# A helical minibinder against a bacterial toxin

This site on a bacterial toxin mixes nonpolar strand residues with arginines, histidines and other polar side chains. A binder has to cover the greasy parts without leaving buried polar groups short of partners.

Target sequence: MTRIIVKELIWDRVNLEHIKKHNVSKEEAEEAKNFILHWKTHTKRYLVVSRVGSRLISMVLNRKSTGKYYPVTARDSGKNERRRAYDKEKKQNS

Starting design, a 63-residue minibinder that meets the target with two helices: MSREEYREFLEDLRDWLRDALEDMRETARSEDISGEEREKLEELIREIEENIRSIEREIEALS

In silico complex, binder last:
């Protein structure tokens, strides 16, 4: 089972403009470093889900080096992602 | 996670990545980025295309 630790998000003009289209600020994306769920989706690529205030935000990250990840895209979490996050939070608060 | 729930998750992820890919392609064609930025973006596009193909194969295996 793969576990990741995100120490740094790598930003350039392209990925900042892209996540802005999905109404996710850089500050909100930075909070995703403390994700509640993650899933490896491909070689060096991960989906993370994090709670940011009342929002659940999903991000796709590319691992560039140990602890350093490039946000590829971000969005308000989809239905399946939200359900899994609620289940995880419910277990943690019980 | 049930097989059906997992397939739905993969289909949603595939669709999300397809939308993101389209945005990246538009950006790669624009005059607003440097040649160096464009080259890096085109490499990322190829990586996301591979990811989508891998997801599509997994979905088909579940069908």
């Amino acid at each position: 089972m793969t576990r990741i630790i995100v120490k740094e998000l790598i930003w350039d003009r392209v990925n900042l403009e892209h996540i802005k289209k999905h109404n996710v600020s850089k500050e909100e994306a930075e909070e995703a470093k403390n994700f509640i769920l993650h899933w490896k989706t491909h070689t060096k690529r991960y989906l993370v889900v994090s709670r940011v205030g009342s929002r659940l935000i999903s991000m796709v990250l590319n691992r560039k080096s140990t602890g350093k990840y490039y946000p590829v895209t971000a969005r308000d979490s989809g239905k399946n992602e939200r359900r899994r996050a609620y289940d995880k939070e419910k277990k943690q608060n019980s | 996670m049930s097989r059906e729930e997992y397939r739905e998750f993969l289909e949603d992820l595939r669709d999300w990545l397809r939308d993101a890919l389209e945005d990246m392609r538009e950006t790669a064609r624009s005059e607003d980025i440097s040649g160096e930025e464009r080259e890096k973006l085109e490499e990322l596009i190829r990586e996301i295309e591979e990811n989508i193909r891998s997801i599509e194969r997994e979905i088909e295996a579940l069908s």

All structures and binding changes here are computed from predicted interfaces, not measured.

## Contacts around the target's arginines

Trial 1 makes the binder swaps Asp12Tyr + Glu50Arg, and predicted affinity is much lower than for the starting design. Position 12 trades a salt bridge with target Arg75 for hydrogen bonds and packing with Arg75 and Glu81. Position 50 loses its faint contact with target His42. Removing two acids near a basic surface may be costly, but neither swap is tested alone.

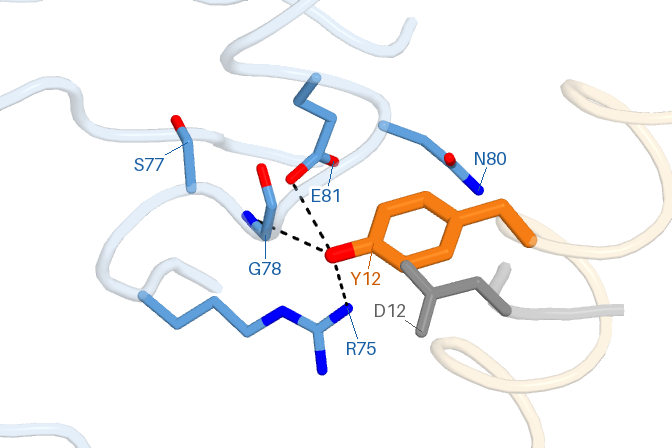
Asp12Tyr near target Arg75, Ser77, Gly78, Asn80 and Glu81, with the old side chain gray, the new one orange and target residues blue. In every panel, a dashed line is a polar contact in that particular model; the discussion ignores those that don't recur across predictions.

In trial 2, Leu17Met + Ile48Glu ranks lower than the starting design. Leu17 only grazes target Val60, whereas methionine rests against Val60 and Arg45, and Glu48 adds a salt bridge to that arginine. However, binder Phe9, Leu13 and Asn51 each lose a packing contact, which may outweigh the gains.

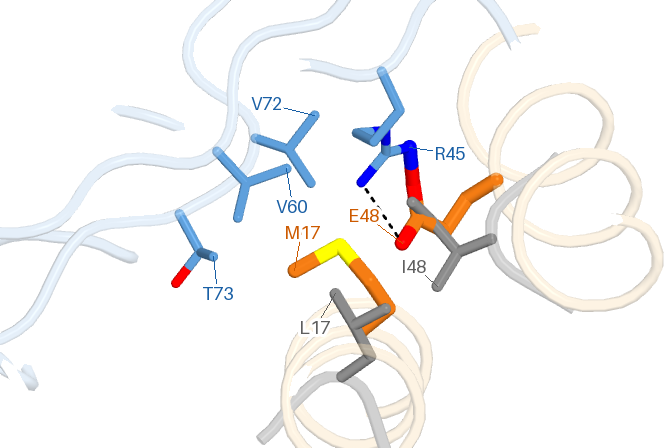
Leu17Met + Ile48Glu with target Arg45, Val60, Val72 and Thr73.

Trial 3, Ile55Thr, is predicted to diminish binding. Isoleucine has no lasting target contact, while threonine hydrogen-bonds to target Arg45. The binder also shifts, gaining contacts with target Val14 and His18 while its Trp16 leaves target Leu47. The rearrangement may cost more than the new bond returns.

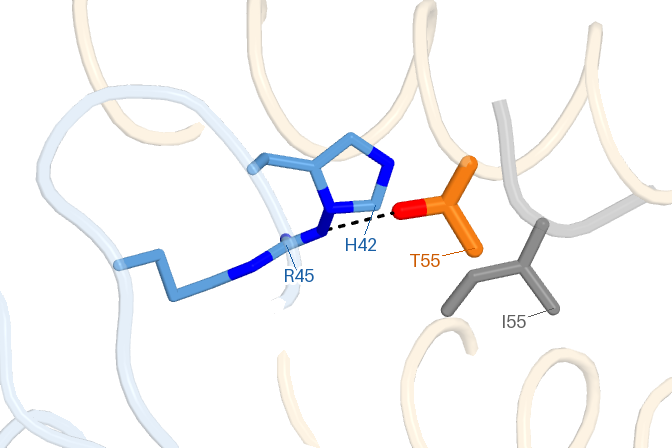
Ile55Thr with target His42 and Arg45.

With Asn51Asp in trial 4, predicted affinity is about the same. A hydrogen bond to target Arg45 becomes a salt bridge and packing against target His42 persists, apparently an even exchange. The starting design stays in place.

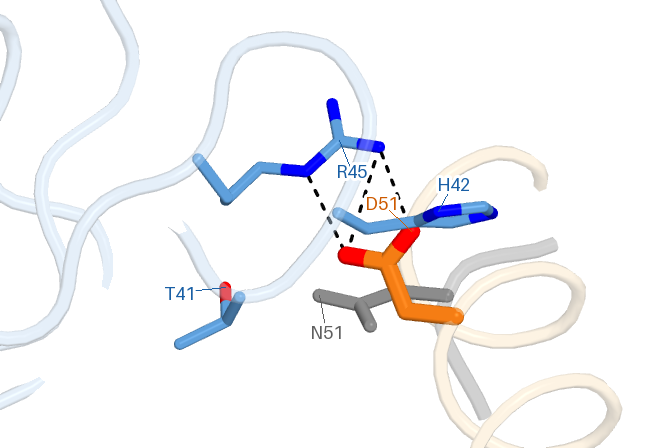
Asn51Asp beside target Thr41, His42 and Arg45.

Trial 5, Lys40Ile + Glu47Gln, is predicted to boost binding. Lys40 has no stable partner, but isoleucine lies against target Val14. Gln47 keeps the hydrogen bond to target Asn62 and gives up the salt bridge to Arg45. Binder Met24 also gains contact with target His18, and binder Glu37 packs against target Arg13 and Val14. Better coverage around Val14 is a plausible cause, though the swaps cannot be credited separately. Both are carried forward in the best design so far.

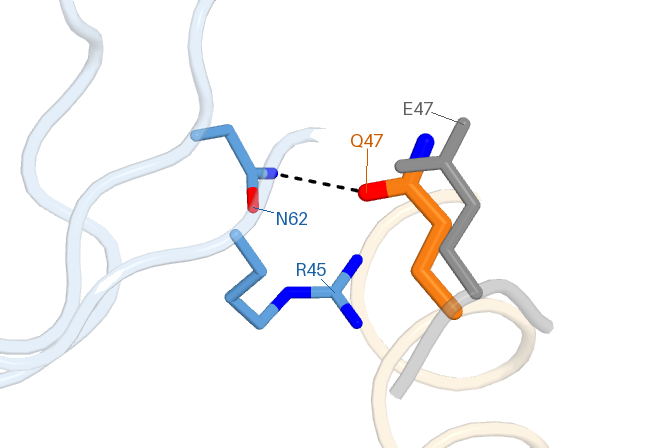
Glu47Gln with target Arg45 and Asn62.

## The target's strand surface

Trial 6 introduces Trp16Tyr + Glu37Gln and ranks far lower than the best design so far. Tryptophan spans target Leu47, Ser58, Met59, Val60, Thr73, Ala74 and Arg75. Tyrosine covers only part of that patch and hydrogen-bonds to target Glu81 and the Gly78 backbone. Gln37, meanwhile, loses the salt bridge to target Arg13 and the packing around it. Either loss could matter.

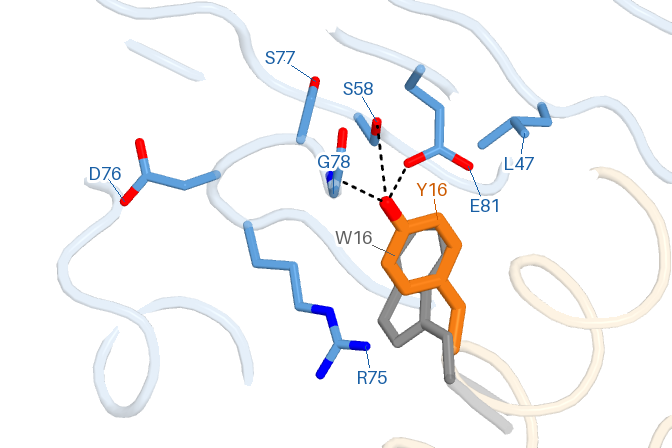
Trp16Tyr among target Leu47, Ser58, Arg75, Asp76, Ser77, Gly78 and Glu81.

Leu13Tyr, in trial 7, leaves the ranking essentially unchanged and is not kept. Tyrosine preserves leucine's packing against target Thr41, hydrogen-bonds to it and reaches Val60. Binder Asn51 loses its bond to the Thr41 backbone, perhaps cancelling the benefit.

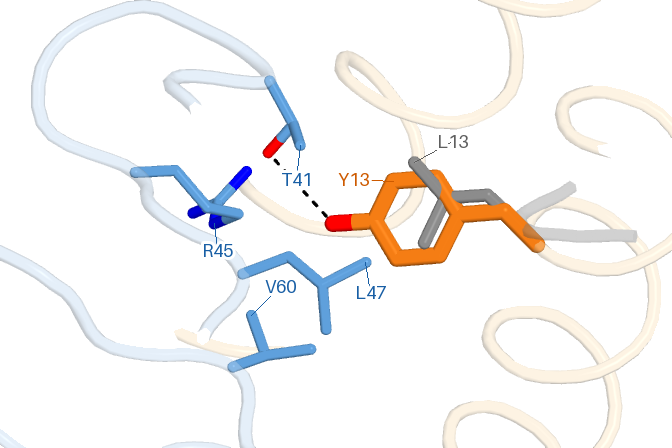
Leu13Tyr with target Thr41, Arg45, Leu47 and Val60.

Trial 8, Gln47Met, is predicted to bind about as tightly as the best design so far. Methionine replaces the hydrogen bond to target Asn62 with packing against Asn62 and Arg45, plus a backbone hydrogen bond to Arg45. The position seems to accept either chemistry, and glutamine stays.

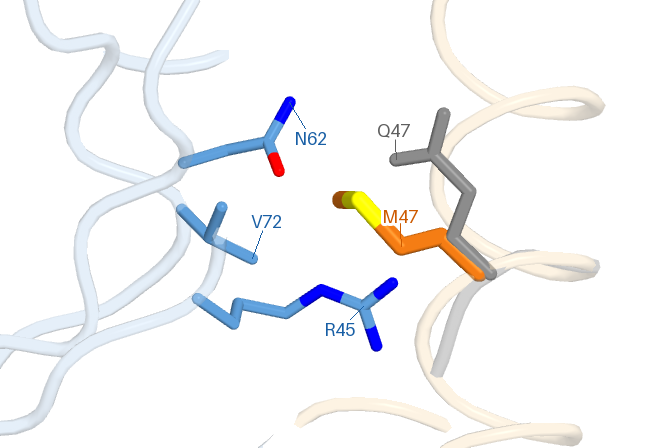
Gln47Met beside target Arg45, Asn62 and Val72.

## Around target Thr41 and Arg45

Trial 9 applies Asn51Asp to the design carrying Ile40 and Gln47, and it is predicted to destabilize the complex greatly. Aspartate again forms a salt bridge with target Arg45. In this background, however, Asn51 has a hydrogen bond to the target's Thr41 backbone, which aspartate loses, probably because its side chain cannot donate one. The starting design lacks that bond, which may explain why the same swap is neutral there.

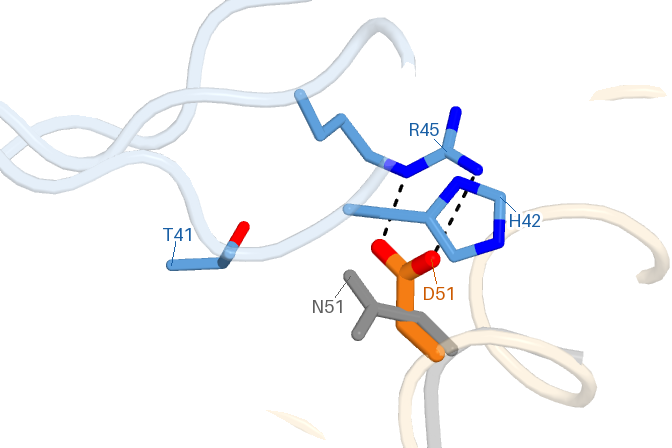
Asn51Asp with target Thr41, His42 and Arg45.

In trial 10, Asn51Ile also ranks far lower. Isoleucine still touches target Arg45, but forfeits the hydrogen bonds to Thr41 and Arg45 and the contact with His42. Binder Leu13 comes away from Thr41 too. Nonpolar contact alone appears to be a poor substitute here.

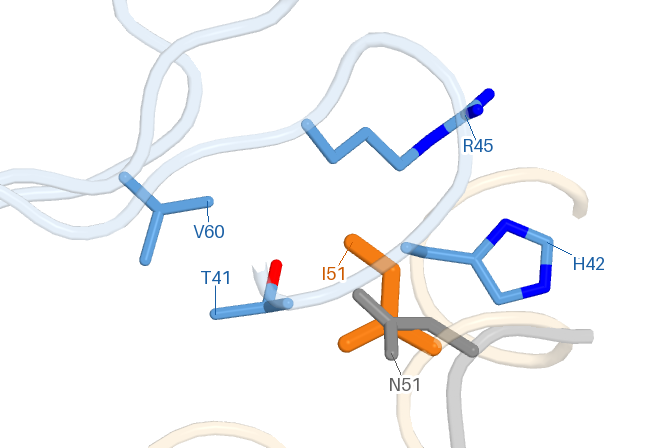
Asn51Ile near target Thr41, His42, Arg45 and Val60.

Trial 11 tests Ile48Glu alone, and predicted affinity is lower. Glutamate keeps the contact with target Val72 and adds a salt bridge to Arg45. Elsewhere, binder Leu13 and Ile40 lose their packing against target Thr41 and Val14, respectively. As in trial 2, the new charge pair seems not to repay the disturbance.

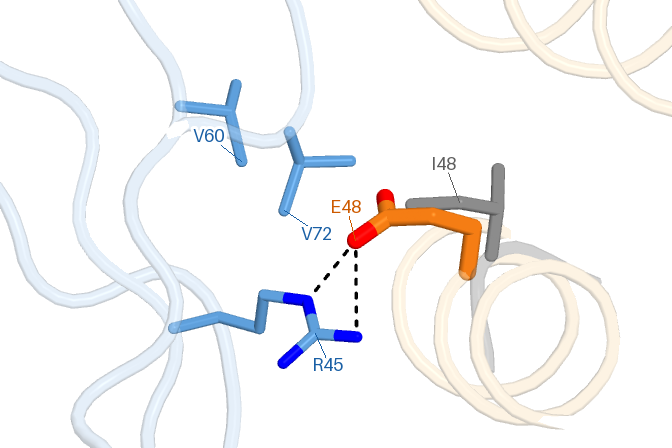
Ile48Glu with target Arg45, Val60 and Val72.

With Leu13Lys in trial 12, the design is predicted to bind far more weakly. Leucine sits against target Thr41, but the lysine variant cannot be placed reliably, so its contacts are unknown. Since tyrosine is tolerated, the trouble may be a positive charge in a partly buried spot.

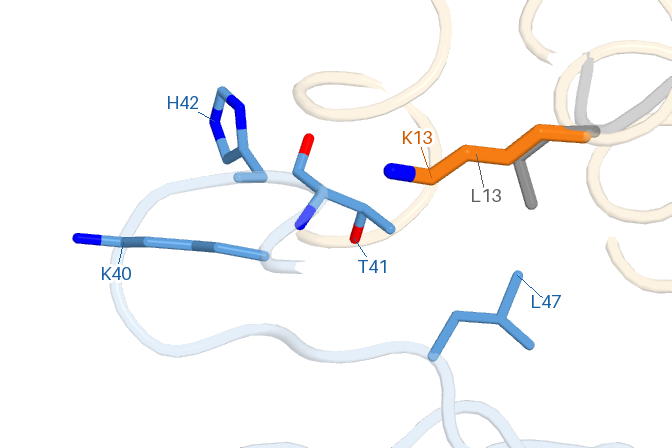
Leu13Lys, overlaid on the earlier design's pose, with target Lys40, Thr41, His42 and Leu47.

Trial 13, Asn51Tyr, ranks about level with the best design so far and is not adopted. Tyrosine lies against target Thr41, His42 and Arg45 and hydrogen-bonds to Thr41, while binder Gln47 loses its bond to target Asn62. In this background, asparagine and tyrosine both bond to Thr41, whereas aspartate and isoleucine do not. That suggests the bond matters more than side-chain size.

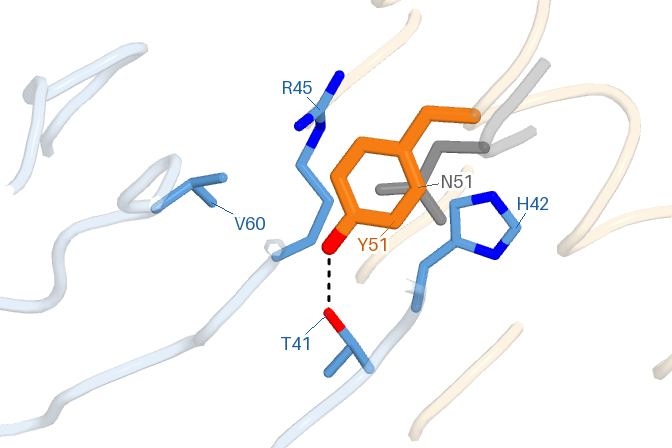
Asn51Tyr beside target Thr41, His42, Arg45 and Val60.

## The rim and centre of the interface

In trial 14, Glu5Leu + Asp19Thr makes little difference to predicted affinity. Position 5 moves from brushing target Arg84 to brushing Arg83, and position 19 loses a marginal contact with target His22. Neither side chain appears to contribute much, and neither swap is kept.

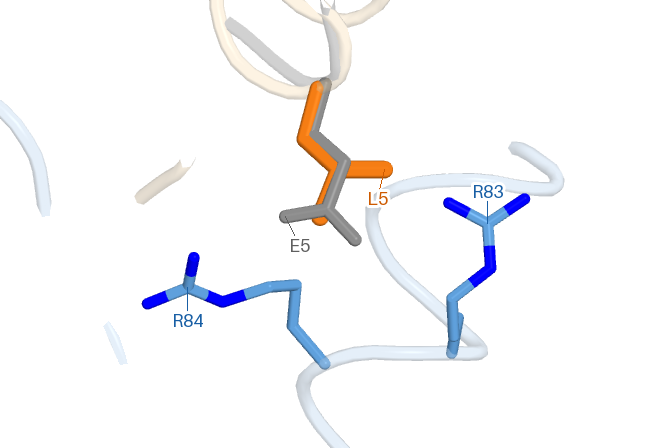
Glu5Leu near target Arg83 and Arg84.

Trial 15, Ile55Ser, is predicted to stabilize the complex and joins the best design so far. Neither side chain holds a contact with the target, and the only gain is distant, between binder Met1 and target Trp39. The contacts do not explain this result. Polarity alone is an unlikely answer, since threonine here ranks lower in the starting design, where it comes with a shifted pose.

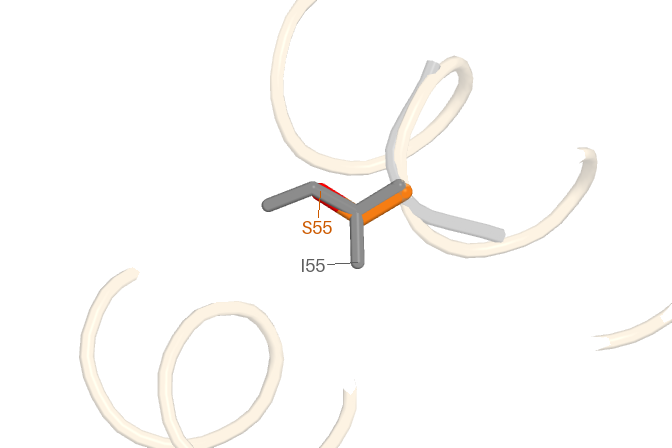
Ile55Ser, with no target residue near enough to be drawn.

Trial 16 makes Trp16Tyr on its own, and predicted affinity is much lower. Tyrosine again bonds to target Glu81 and the Gly78 backbone, but abandons Ser58, Met59, Val60, Thr73 and Ala74. Binder Ala20 also loses contact with target Thr73. This swap is therefore enough for a large drop even with binder Glu37 intact, probably because the new polar bonds cannot replace the broad face of the indole ring.

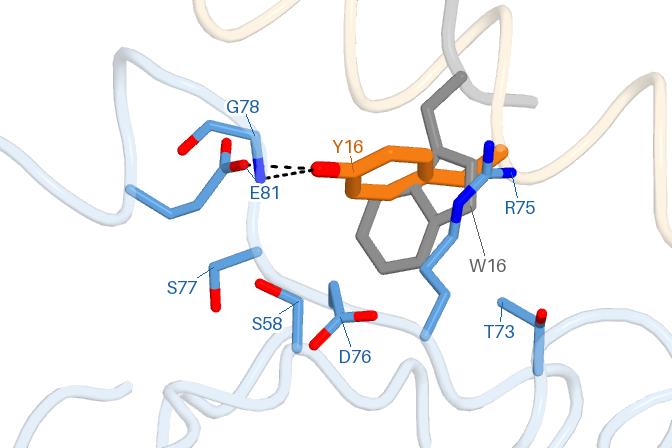
Trp16Tyr among target Ser58, Thr73, Arg75, Asp76, Ser77, Gly78 and Glu81.

## The whole interface

The best design overall carries Lys40Ile + Glu47Gln + Ile55Ser. It ranks far higher than the starting design, and its interface is predicted with confidence.

Final sequence: MSREEYREFLEDLRDWLRDALEDMRETARSEDISGEEREILEELIRQIEENIRSSEREIEALS

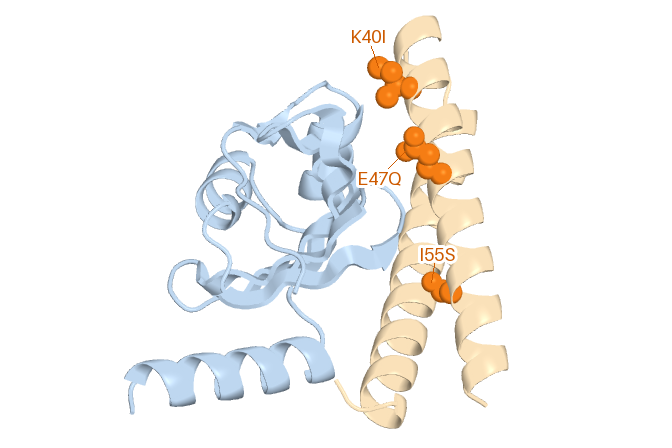
The final complex, with the target pale blue, the binder pale orange and side chains that differ from the start as orange spheres.

On the binder's first helix, the predictions favor tryptophan at position 16, spread across the target's strands, and an uncharged packing residue, leucine or tyrosine, at 13. Binder Phe9 and Met24 extend the packing, while Asp23 pairs with target His18, Lys21 and His22, though these three positions are untested.

On the second helix, they favor a residue at 51 that can hydrogen-bond to target Thr41, either asparagine or tyrosine, and isoleucine at 48 against target Val72. Isoleucine at 40, covering target Val14, is favored together with a neutral residue at 47, where glutamine and methionine fare alike. Serine is preferred at 55, for reasons that remain unclear.

The predictions argue against tyrosine at binder position 16, lysine at 13, glutamate at 48, threonine at 55 and the pair Asp12Tyr + Glu50Arg. They also disfavor aspartate or isoleucine at 51 once the bond to target Thr41 is present. No trial that adds a salt bridge to target Arg45 ranks higher, so preserving broad packing and well-placed hydrogen bonds looks more promising than adding charge there.